Target, a HicB-like antitoxin domain protein: MQFTVRLEESEEGGYTAQCLELPAAISEGDTKEEALENIKEAIQLVLEVTREQSQVLGEVTKVDVPIA

Starting binder, an antibody Fv: VH: EVQLVQSGAEVKKPGASVKVSCKASGIRSSTLIIHWVRQAPGQGLEWIGGILTYPGDTFYRRKFQGRVTMTADTSTSTVYMELSSLRSEDTAVYYCARKRKLGGEKKVYWGQGTLVTVSS VL: DVQVTQSPSSLSASVGDRVTITCRSSQSALDSYGKYTLSWYLHKPGKAPQLLIYEASNRASGVPDRFSGSGSGTDFTLTISSLQPEDFATYYCQQSSPISGTFGQGTKVEIK

Predicted starting complex, target first:
Amino acid sequence: MQFTVRLEESEEGGYTAQCLELPAAISEGDTKEEALENIKEAIQLVLEVTREQSQVLGEVTKVDVPIA
Amino acid sequence: EVQLVQSGAEVKKPGASVKVSCKASGIRSSTLIIHWVRQAPGQGLEWIGGILTYPGDTFYRRKFQGRVTMTADTSTSTVYMELSSLRSEDTAVYYCARKRKLGGEKKVYWGQGTLVTVSS
Amino acid sequence: DVQVTQSPSSLSASVGDRVTITCRSSQSALDSYGKYTLSWYLHKPGKAPQLLIYEASNRASGVPDRFSGSGSGTDFTLTISSLQPEDFATYYCQQSSPISGTFGQGTKVEIK
Repeated sequence: MQFTVRLEESEEGGYTAQCLELPAAISEGDTKEEALENIKEAIQLVLEVTREQSQVLGEVTKVDVPIA
Repeated sequence: EVQLVQSGAEVKKPGASVKVSCKASGIRSSTLIIHWVRQAPGQGLEWIGGILTYPGDTFYRRKFQGRVTMTADTSTSTVYMELSSLRSEDTAVYYCARKRKLGGEKKVYWGQGTLVTVSS
Repeated sequence: DVQVTQSPSSLSASVGDRVTITCRSSQSALDSYGKYTLSWYLHKPGKAPQLLIYEASNRASGVPDRFSGSGSGTDFTLTISSLQPEDFATYYCQQSSPISGTFGQGTKVEIK
């Protein structure tokens, strides 16, 4: 599965990464490669927390969302 | 290297509150989960809860719900665990921990522990 | 809340013995990615717990191969094939997720 990640160079050097589909997933790294590797862990954590909370909160279903 | 450094030992009276800090160094992520675990004298390990440091969601074991508050300051890479309405049974060593998978291997990083003593 | 029960609570053994410790969880330990979230730790007084086994059967880095984990569903086993002097400690299993982390009550392994 692929996710869209925004990379920004930080003011102190290095990079900050944020997943656009999952804005709670934020990571950093000294290089682009490090930041991109670290964001994978953050994305997995956000997805796991969300999935586990959904099981506690009741019925789960899917809806189609038309995109213009 | 990843290190978790906790605040020093505390002595408290029953009914008071304690706030233990856990500063993470060597971590290059704003979004992570920090867990808190304690061990009372002569007892086993007990999970208290955890915090997703951004945006700050917390998850507490039911027995601590209402007495524990966990917060995070991502600018200082520090998490806090506050336990209120202290009882003598809360005397324990409190640990923060981070679980991480690195290169296909799982590692758990532990703080050094903070002794909290509750006595009259 | 998930309940986790270890057996035995304590045991006495000699160096060279084969030791088996069991762990039962009240709920399946299988996560949404098909991985068992069952870990084993070694704990000695005055030290932080040491991870031995993760995902039910994977040895953590630096852990001797005399330690092995097995099991599935709700029933899991830690085996020490030949007990060494440094293995006298308390052992814990933990069934965990990102938002939970129940430990068993512990098994103290003592020198006979």

Binder residues carry H: for the heavy chain or L: for the light chain and are numbered sequentially along each. Residues without a prefix belong to the target. All structures and binding changes here are computed predictions, not experimental observations.

The site has two parts. A target strand, Ile26 to Glu28, and its flanking loops meet CDR-H1 and H:Tyr54. A helical stretch, Glu34 to Gln53, presents Glu41 to CDR-H3, the nonpolar Leu45 and Val49 to hydrophobic binder side chains, and Glu48, Arg51 and Glu52 to the light chain. Each mutant is made from and compared with the current lead, initially the starting design.

Would swapping the current lead for the H:T31N mutant improve binding? No, the prediction is a setback. H:Thr31 hydrogen-bonds to the backbone of Ala24 and Ile26 while nestling against Ala25 and Ala42. Asparagine is also polar but lacks threonine's branched shape and methyl group, so it may fit poorly. The mutant cannot be placed reliably enough to confirm this.

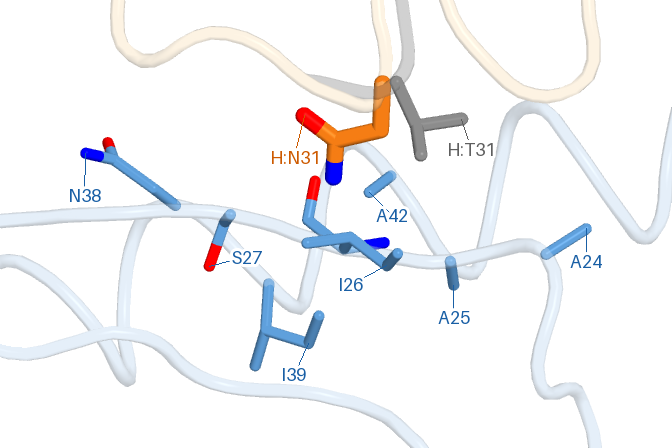
H:T31N laid onto the earlier design's pose near Ala24, Ile26 and Ala42, with the old side chain gray, the new one orange and target residues blue. Dashes in these pictures mark polar contacts in a single prediction; the text follows the consensus of the predictions, so the two can differ.

Could H:R100Q weaken the interaction with the target? Unlikely; predicted binding stays similar. H:Arg100 forms a salt bridge with Glu41 and a hydrogen bond to Asn38, whereas glutamine only grazes Glu41. These polar contacts may bring little net gain, since water competes for the same groups.

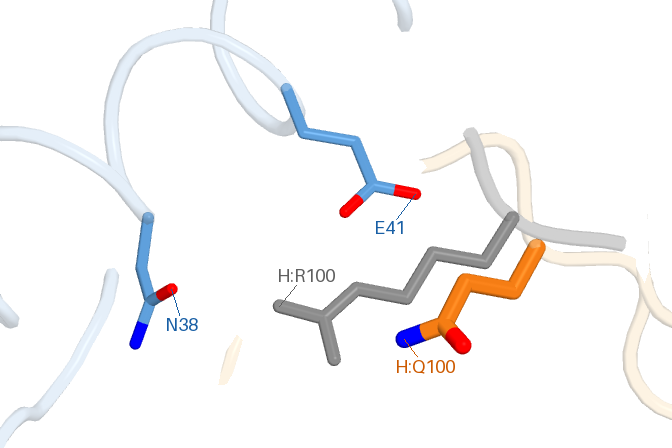
H:R100Q beside Asn38 and Glu41.

With H:S30I and H:T31V together, would you expect a stronger or weaker binder? Weaker, by prediction. The original residues both pair their backbones with Ile26, and the mutant has no dependable modelled position. Valine keeps threonine's shape but loses its hydroxyl, a plausible cost, although this pair cannot separate the two mutations.

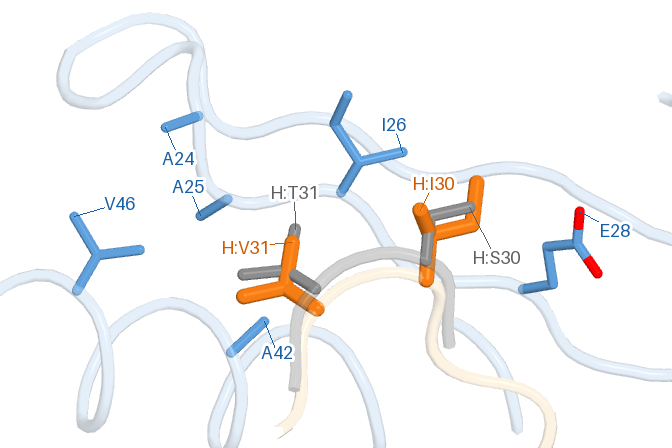
H:S30I and H:T31V near Ala24, Ile26, Glu28 and Ala42.

Would a mutant carrying H:S30L and H:R100Q improve on the current lead? No, it is computed to be a lateral change. H:Leu30 keeps serine's contacts with Ile26 and reaches Glu28, while H:Gln100 again gives up the salt bridge. Nearby, H:Thr31 gains packing against Ala24 and H:Arg28 loses it against Glu28. The starting design remains the lead.

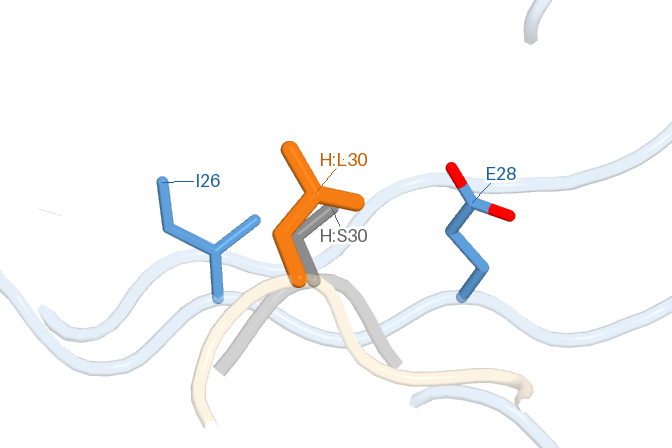
H:S30L, from the double mutant, beside Ile26 and Glu28.

Could L:I99Y loosen the hold on the target? Yes, it is predicted to weaken binding. L:Ile99, in CDR-L3, rests against Val49 and Glu52. Tyrosine's ring may be too bulky for this spot on the helix, but its contacts are too uncertain to say.

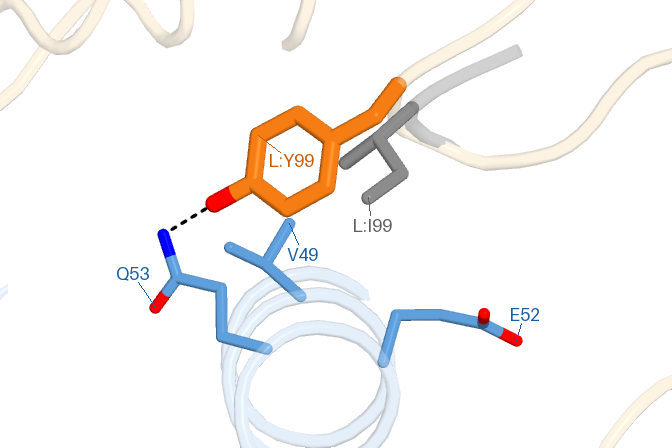
L:I99Y near Val49, Glu52 and Gln53.

If H:S30L were made alone, would the binder be stronger or weaker? Neither; the prediction is comparable to before. Leucine again adds Glu28 to the existing Ile26 contacts. Gains elsewhere, including a hydrogen bond from L:Tyr33 to Arg51, come with losses such as the contact between H:Phe59 and Val49. There appears to be room at H:30, though leucine earns nothing by filling it.

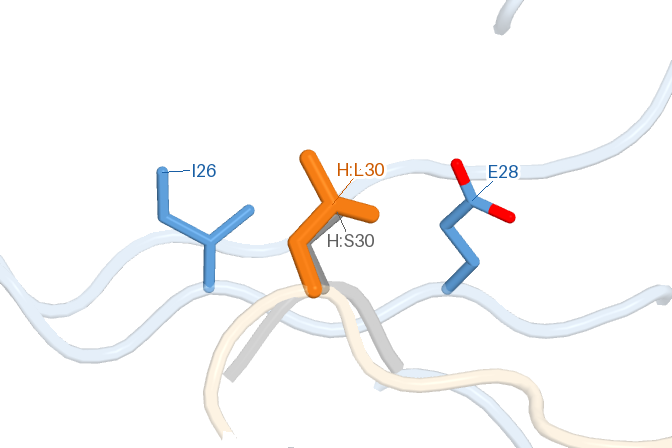
H:S30L beside Ile26 and Glu28.

Would adopting L:S100T improve binding? No, the modelled result is a sideways step. L:Ser100 in CDR-L3 has no lasting contact with the target, and threonine only brushes Glu52. The added methyl is probably too peripheral to matter.

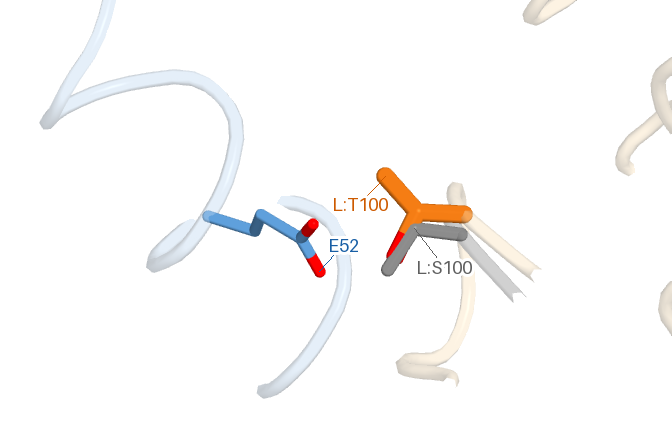
L:S100T near Glu52.

Could H:T31G weaken the interaction? Yes, weaker binding is expected. Glycine removes the side chain that sits against Ala25 and Ala42, along with its hydroxyl, and makes the backbone more flexible. No trustworthy arrangement emerges for this mutant, but either effect could unsettle the pairing with Ile26.

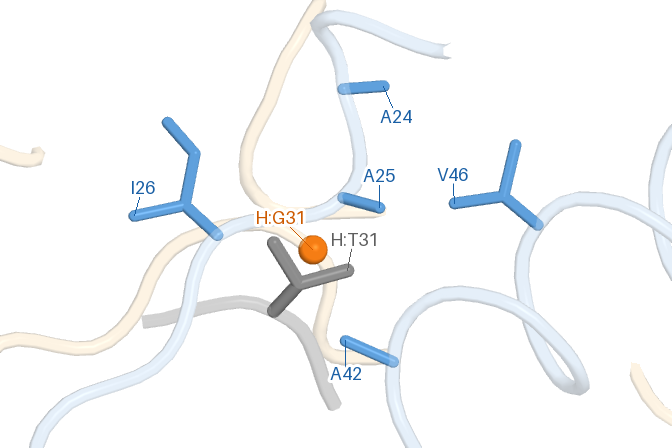
H:T31G near Ala24, Ala25, Ile26 and Ala42.

If H:T31N and L:I99N were combined, would you call the result stronger or weaker? Far weaker, in the prediction. The mutations replace both the threonine at the strand and the isoleucine on Val49, and the new contacts cannot be assigned. The drop exceeds that of H:T31N alone, suggesting that asparagine at L:99 adds its own cost.

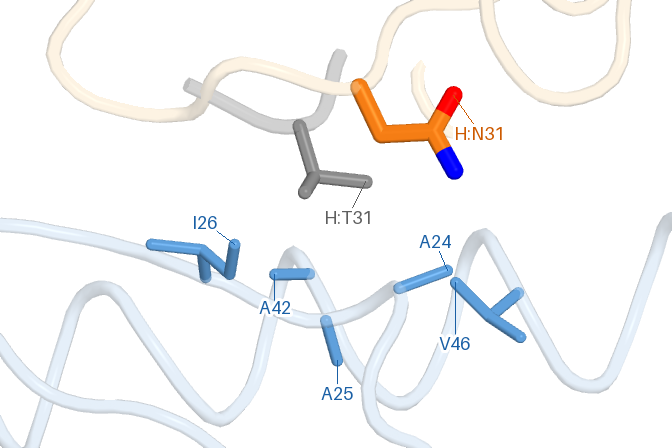
H:T31N, from the double mutant, near Ala24, Ile26 and Ala42.

Would trading the current lead for L:I99D help? No, it is a predicted setback. Aspartate would replace isoleucine's nonpolar contact with Val49 and put a negative charge near Glu52. Lost packing and repulsion are reasonable inferences, though the bound structure is uncertain. The starting design is still the lead.

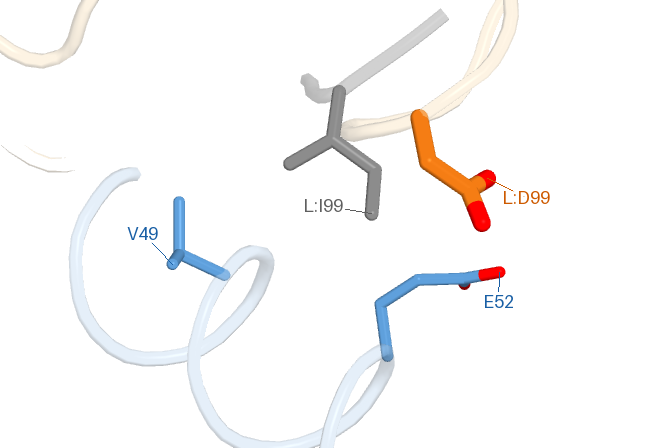
L:I99D near Val49 and Glu52.

Could L:S97P weaken the interaction? Unlikely; it is predicted to strengthen it. L:Ser97 hydrogen-bonds to Glu52, whereas proline lies against that residue. L:Ile99 also gains a backbone hydrogen bond to Glu52, and H:Pro55 meets Ala24. Proline restricts the backbone and may hold CDR-L3 in a shape suited to the helix. This mutant becomes the current lead.

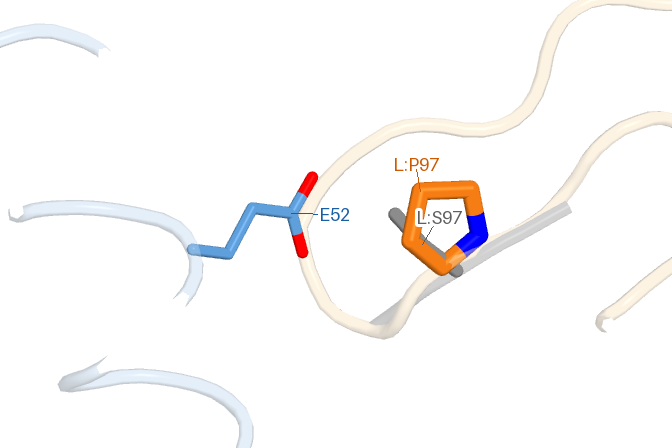
L:S97P beside Glu52.

If L:P98A were added, would the binder be stronger or weaker? Stronger, as computed. L:Pro98 leans on Glu48, while alanine instead makes a backbone hydrogen bond to Glu52. Proline has no amide hydrogen to donate, so supplying one near a carboxylate plausibly explains the gain. The H:Pro55 contact goes, and CDR-H1 recovers hydrogen bonds to the Ile26 and Glu28 backbone that the starting design had. L:P98A joins the lead.

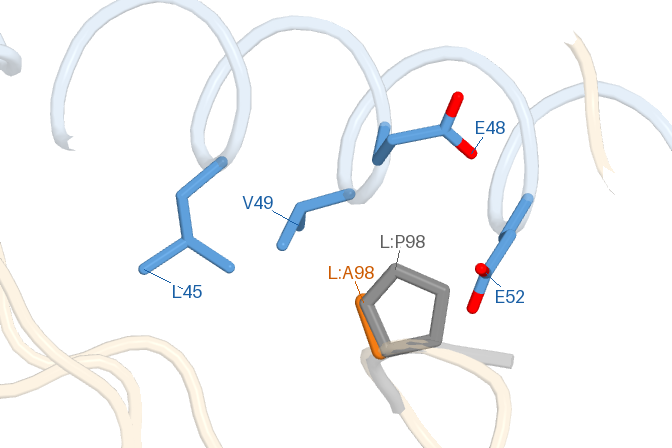
L:P98A near Leu45, Glu48, Val49 and Glu52.

Would adding H:I27Y and H:S30I improve the current lead? Yes, an improvement is predicted. H:Ile30 retains serine's contacts with Ile26 and extends to Glu28, while neither residue at H:27 steadily touches the target. Isoleucine's branching favors an extended backbone, which could help strand pairing. However, leucine made the same contacts without benefit, and tyrosine could act through loop shape, so neither mutation can take the credit. Both are carried forward.

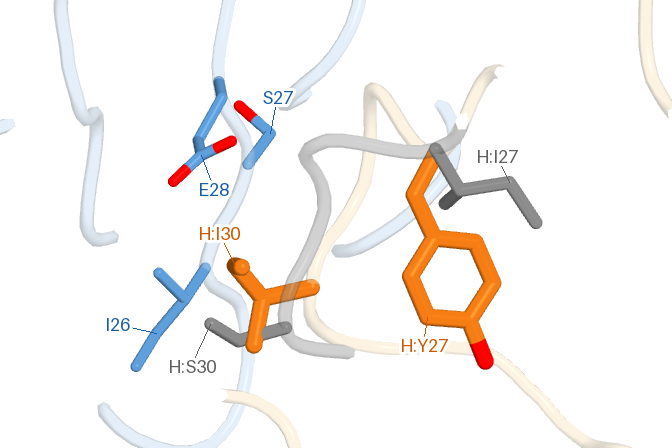
H:I27Y and H:S30I with Ile26, Ser27 and Glu28.

Could H:L32I with L:I99T weaken binding? Unlikely; it is expected to stay similar. Either residue at H:32 only skims Leu45, and H:Leu52 loses its contact there. L:Thr99 keeps isoleucine's packing against Val49 and Gln53 and its backbone bond to Glu52, trading packing against Glu52 for hydrogen bonds to Glu52 and Gln53. Its similar branching may explain why it is tolerated. The lead is unchanged.

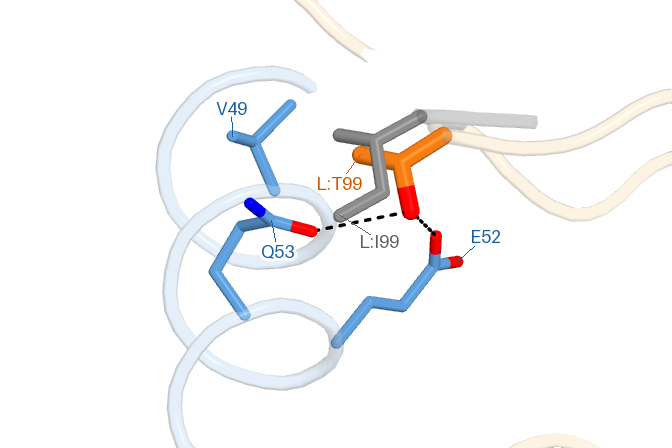
L:I99T beside Val49, Glu52 and Gln53.

With H:R28H and L:S32Y, would the result be stronger or weaker? Neither; modelled binding is comparable. H:Arg28 pairs with the Glu28 backbone and forms salt bridges to Asp30 and Glu34, while histidine scarcely reaches Glu28 and Asn38. L:Tyr32 in CDR-L1 contacts Arg51 as serine did, and H:Lys101 gains a backbone hydrogen bond to Glu41. The losses may be small or may be offset. Neither mutation is kept.

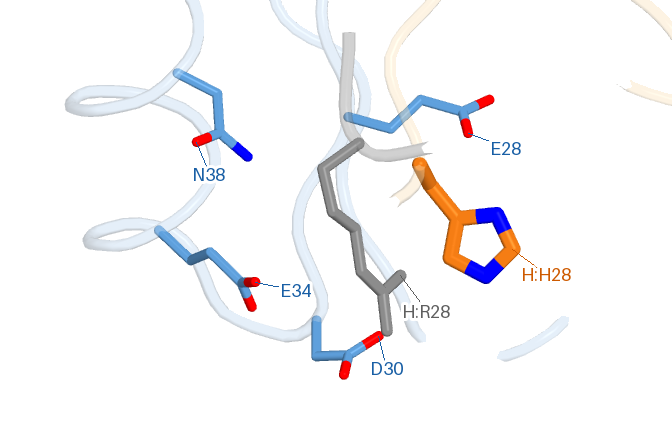
H:R28H near Glu28, Asp30, Glu34 and Asn38.

Would switching to the H:L52I mutant improve binding? No, the computed result is a setback. H:Leu52 in CDR-H2 sits against Leu45, whereas isoleucine makes only a glancing contact with Val49. Moving the branch closer to the backbone probably spoils the fit, even though size is unchanged.

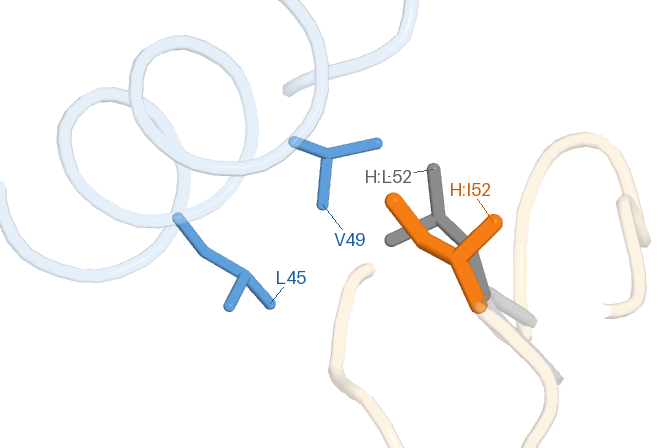
H:L52I near Leu45 and Val49.

The best design overall carries H:I27Y, H:S30I, L:S97P and L:P98A. It is predicted to bind far better than the start, with moderate confidence in its modelled interface.

Its sequence: VH: EVQLVQSGAEVKKPGASVKVSCKASGYRSITLIIHWVRQAPGQGLEWIGGILTYPGDTFYRRKFQGRVTMTADTSTSTVYMELSSLRSEDTAVYYCARKRKLGGEKKVYWGQGTLVTVSS VL: DVQVTQSPSSLSASVGDRVTITCRSSQSALDSYGKYTLSWYLHKPGKAPQLLIYEASNRASGVPDRFSGSGSGTDFTLTISSLQPEDFATYYCQQSPAISGTFGQGTKVEIK

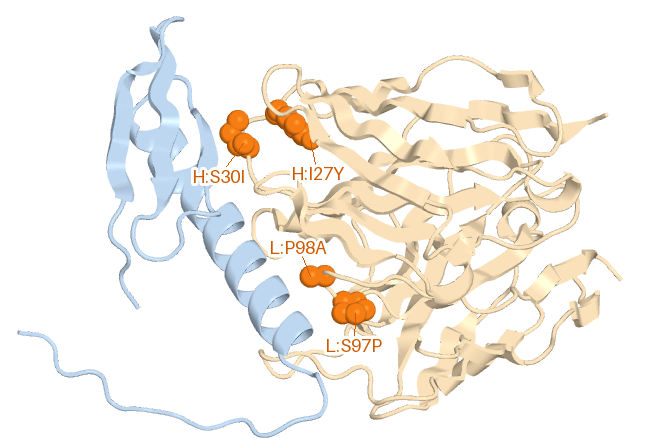
The whole final complex, with the target pale blue, the binder pale orange and side chains that differ from the start as orange spheres.

At the target's strand, the predictions favor backbone pairing with Ile26 and Glu28. Keep threonine at H:31, where a compact side chain offers both a hydroxyl and a methyl, and avoid asparagine or glycine. Valine is suspect too, though it was tried only in a pair. H:30 accepts a larger hydrophobic residue, with isoleucine favored alongside H:Tyr27.

Along the helix, they favor leucine at H:52 against Leu45, and proline at L:97 followed by alanine at L:98, with the CDR-L3 backbone bonding to Glu52. L:99 suits a modest, branched side chain against Val49, either isoleucine or apparently threonine; avoid tyrosine, aspartate and probably asparagine. The salt bridges from H:Arg28 and H:Arg100 seem more negotiable than close packing and backbone hydrogen bonds.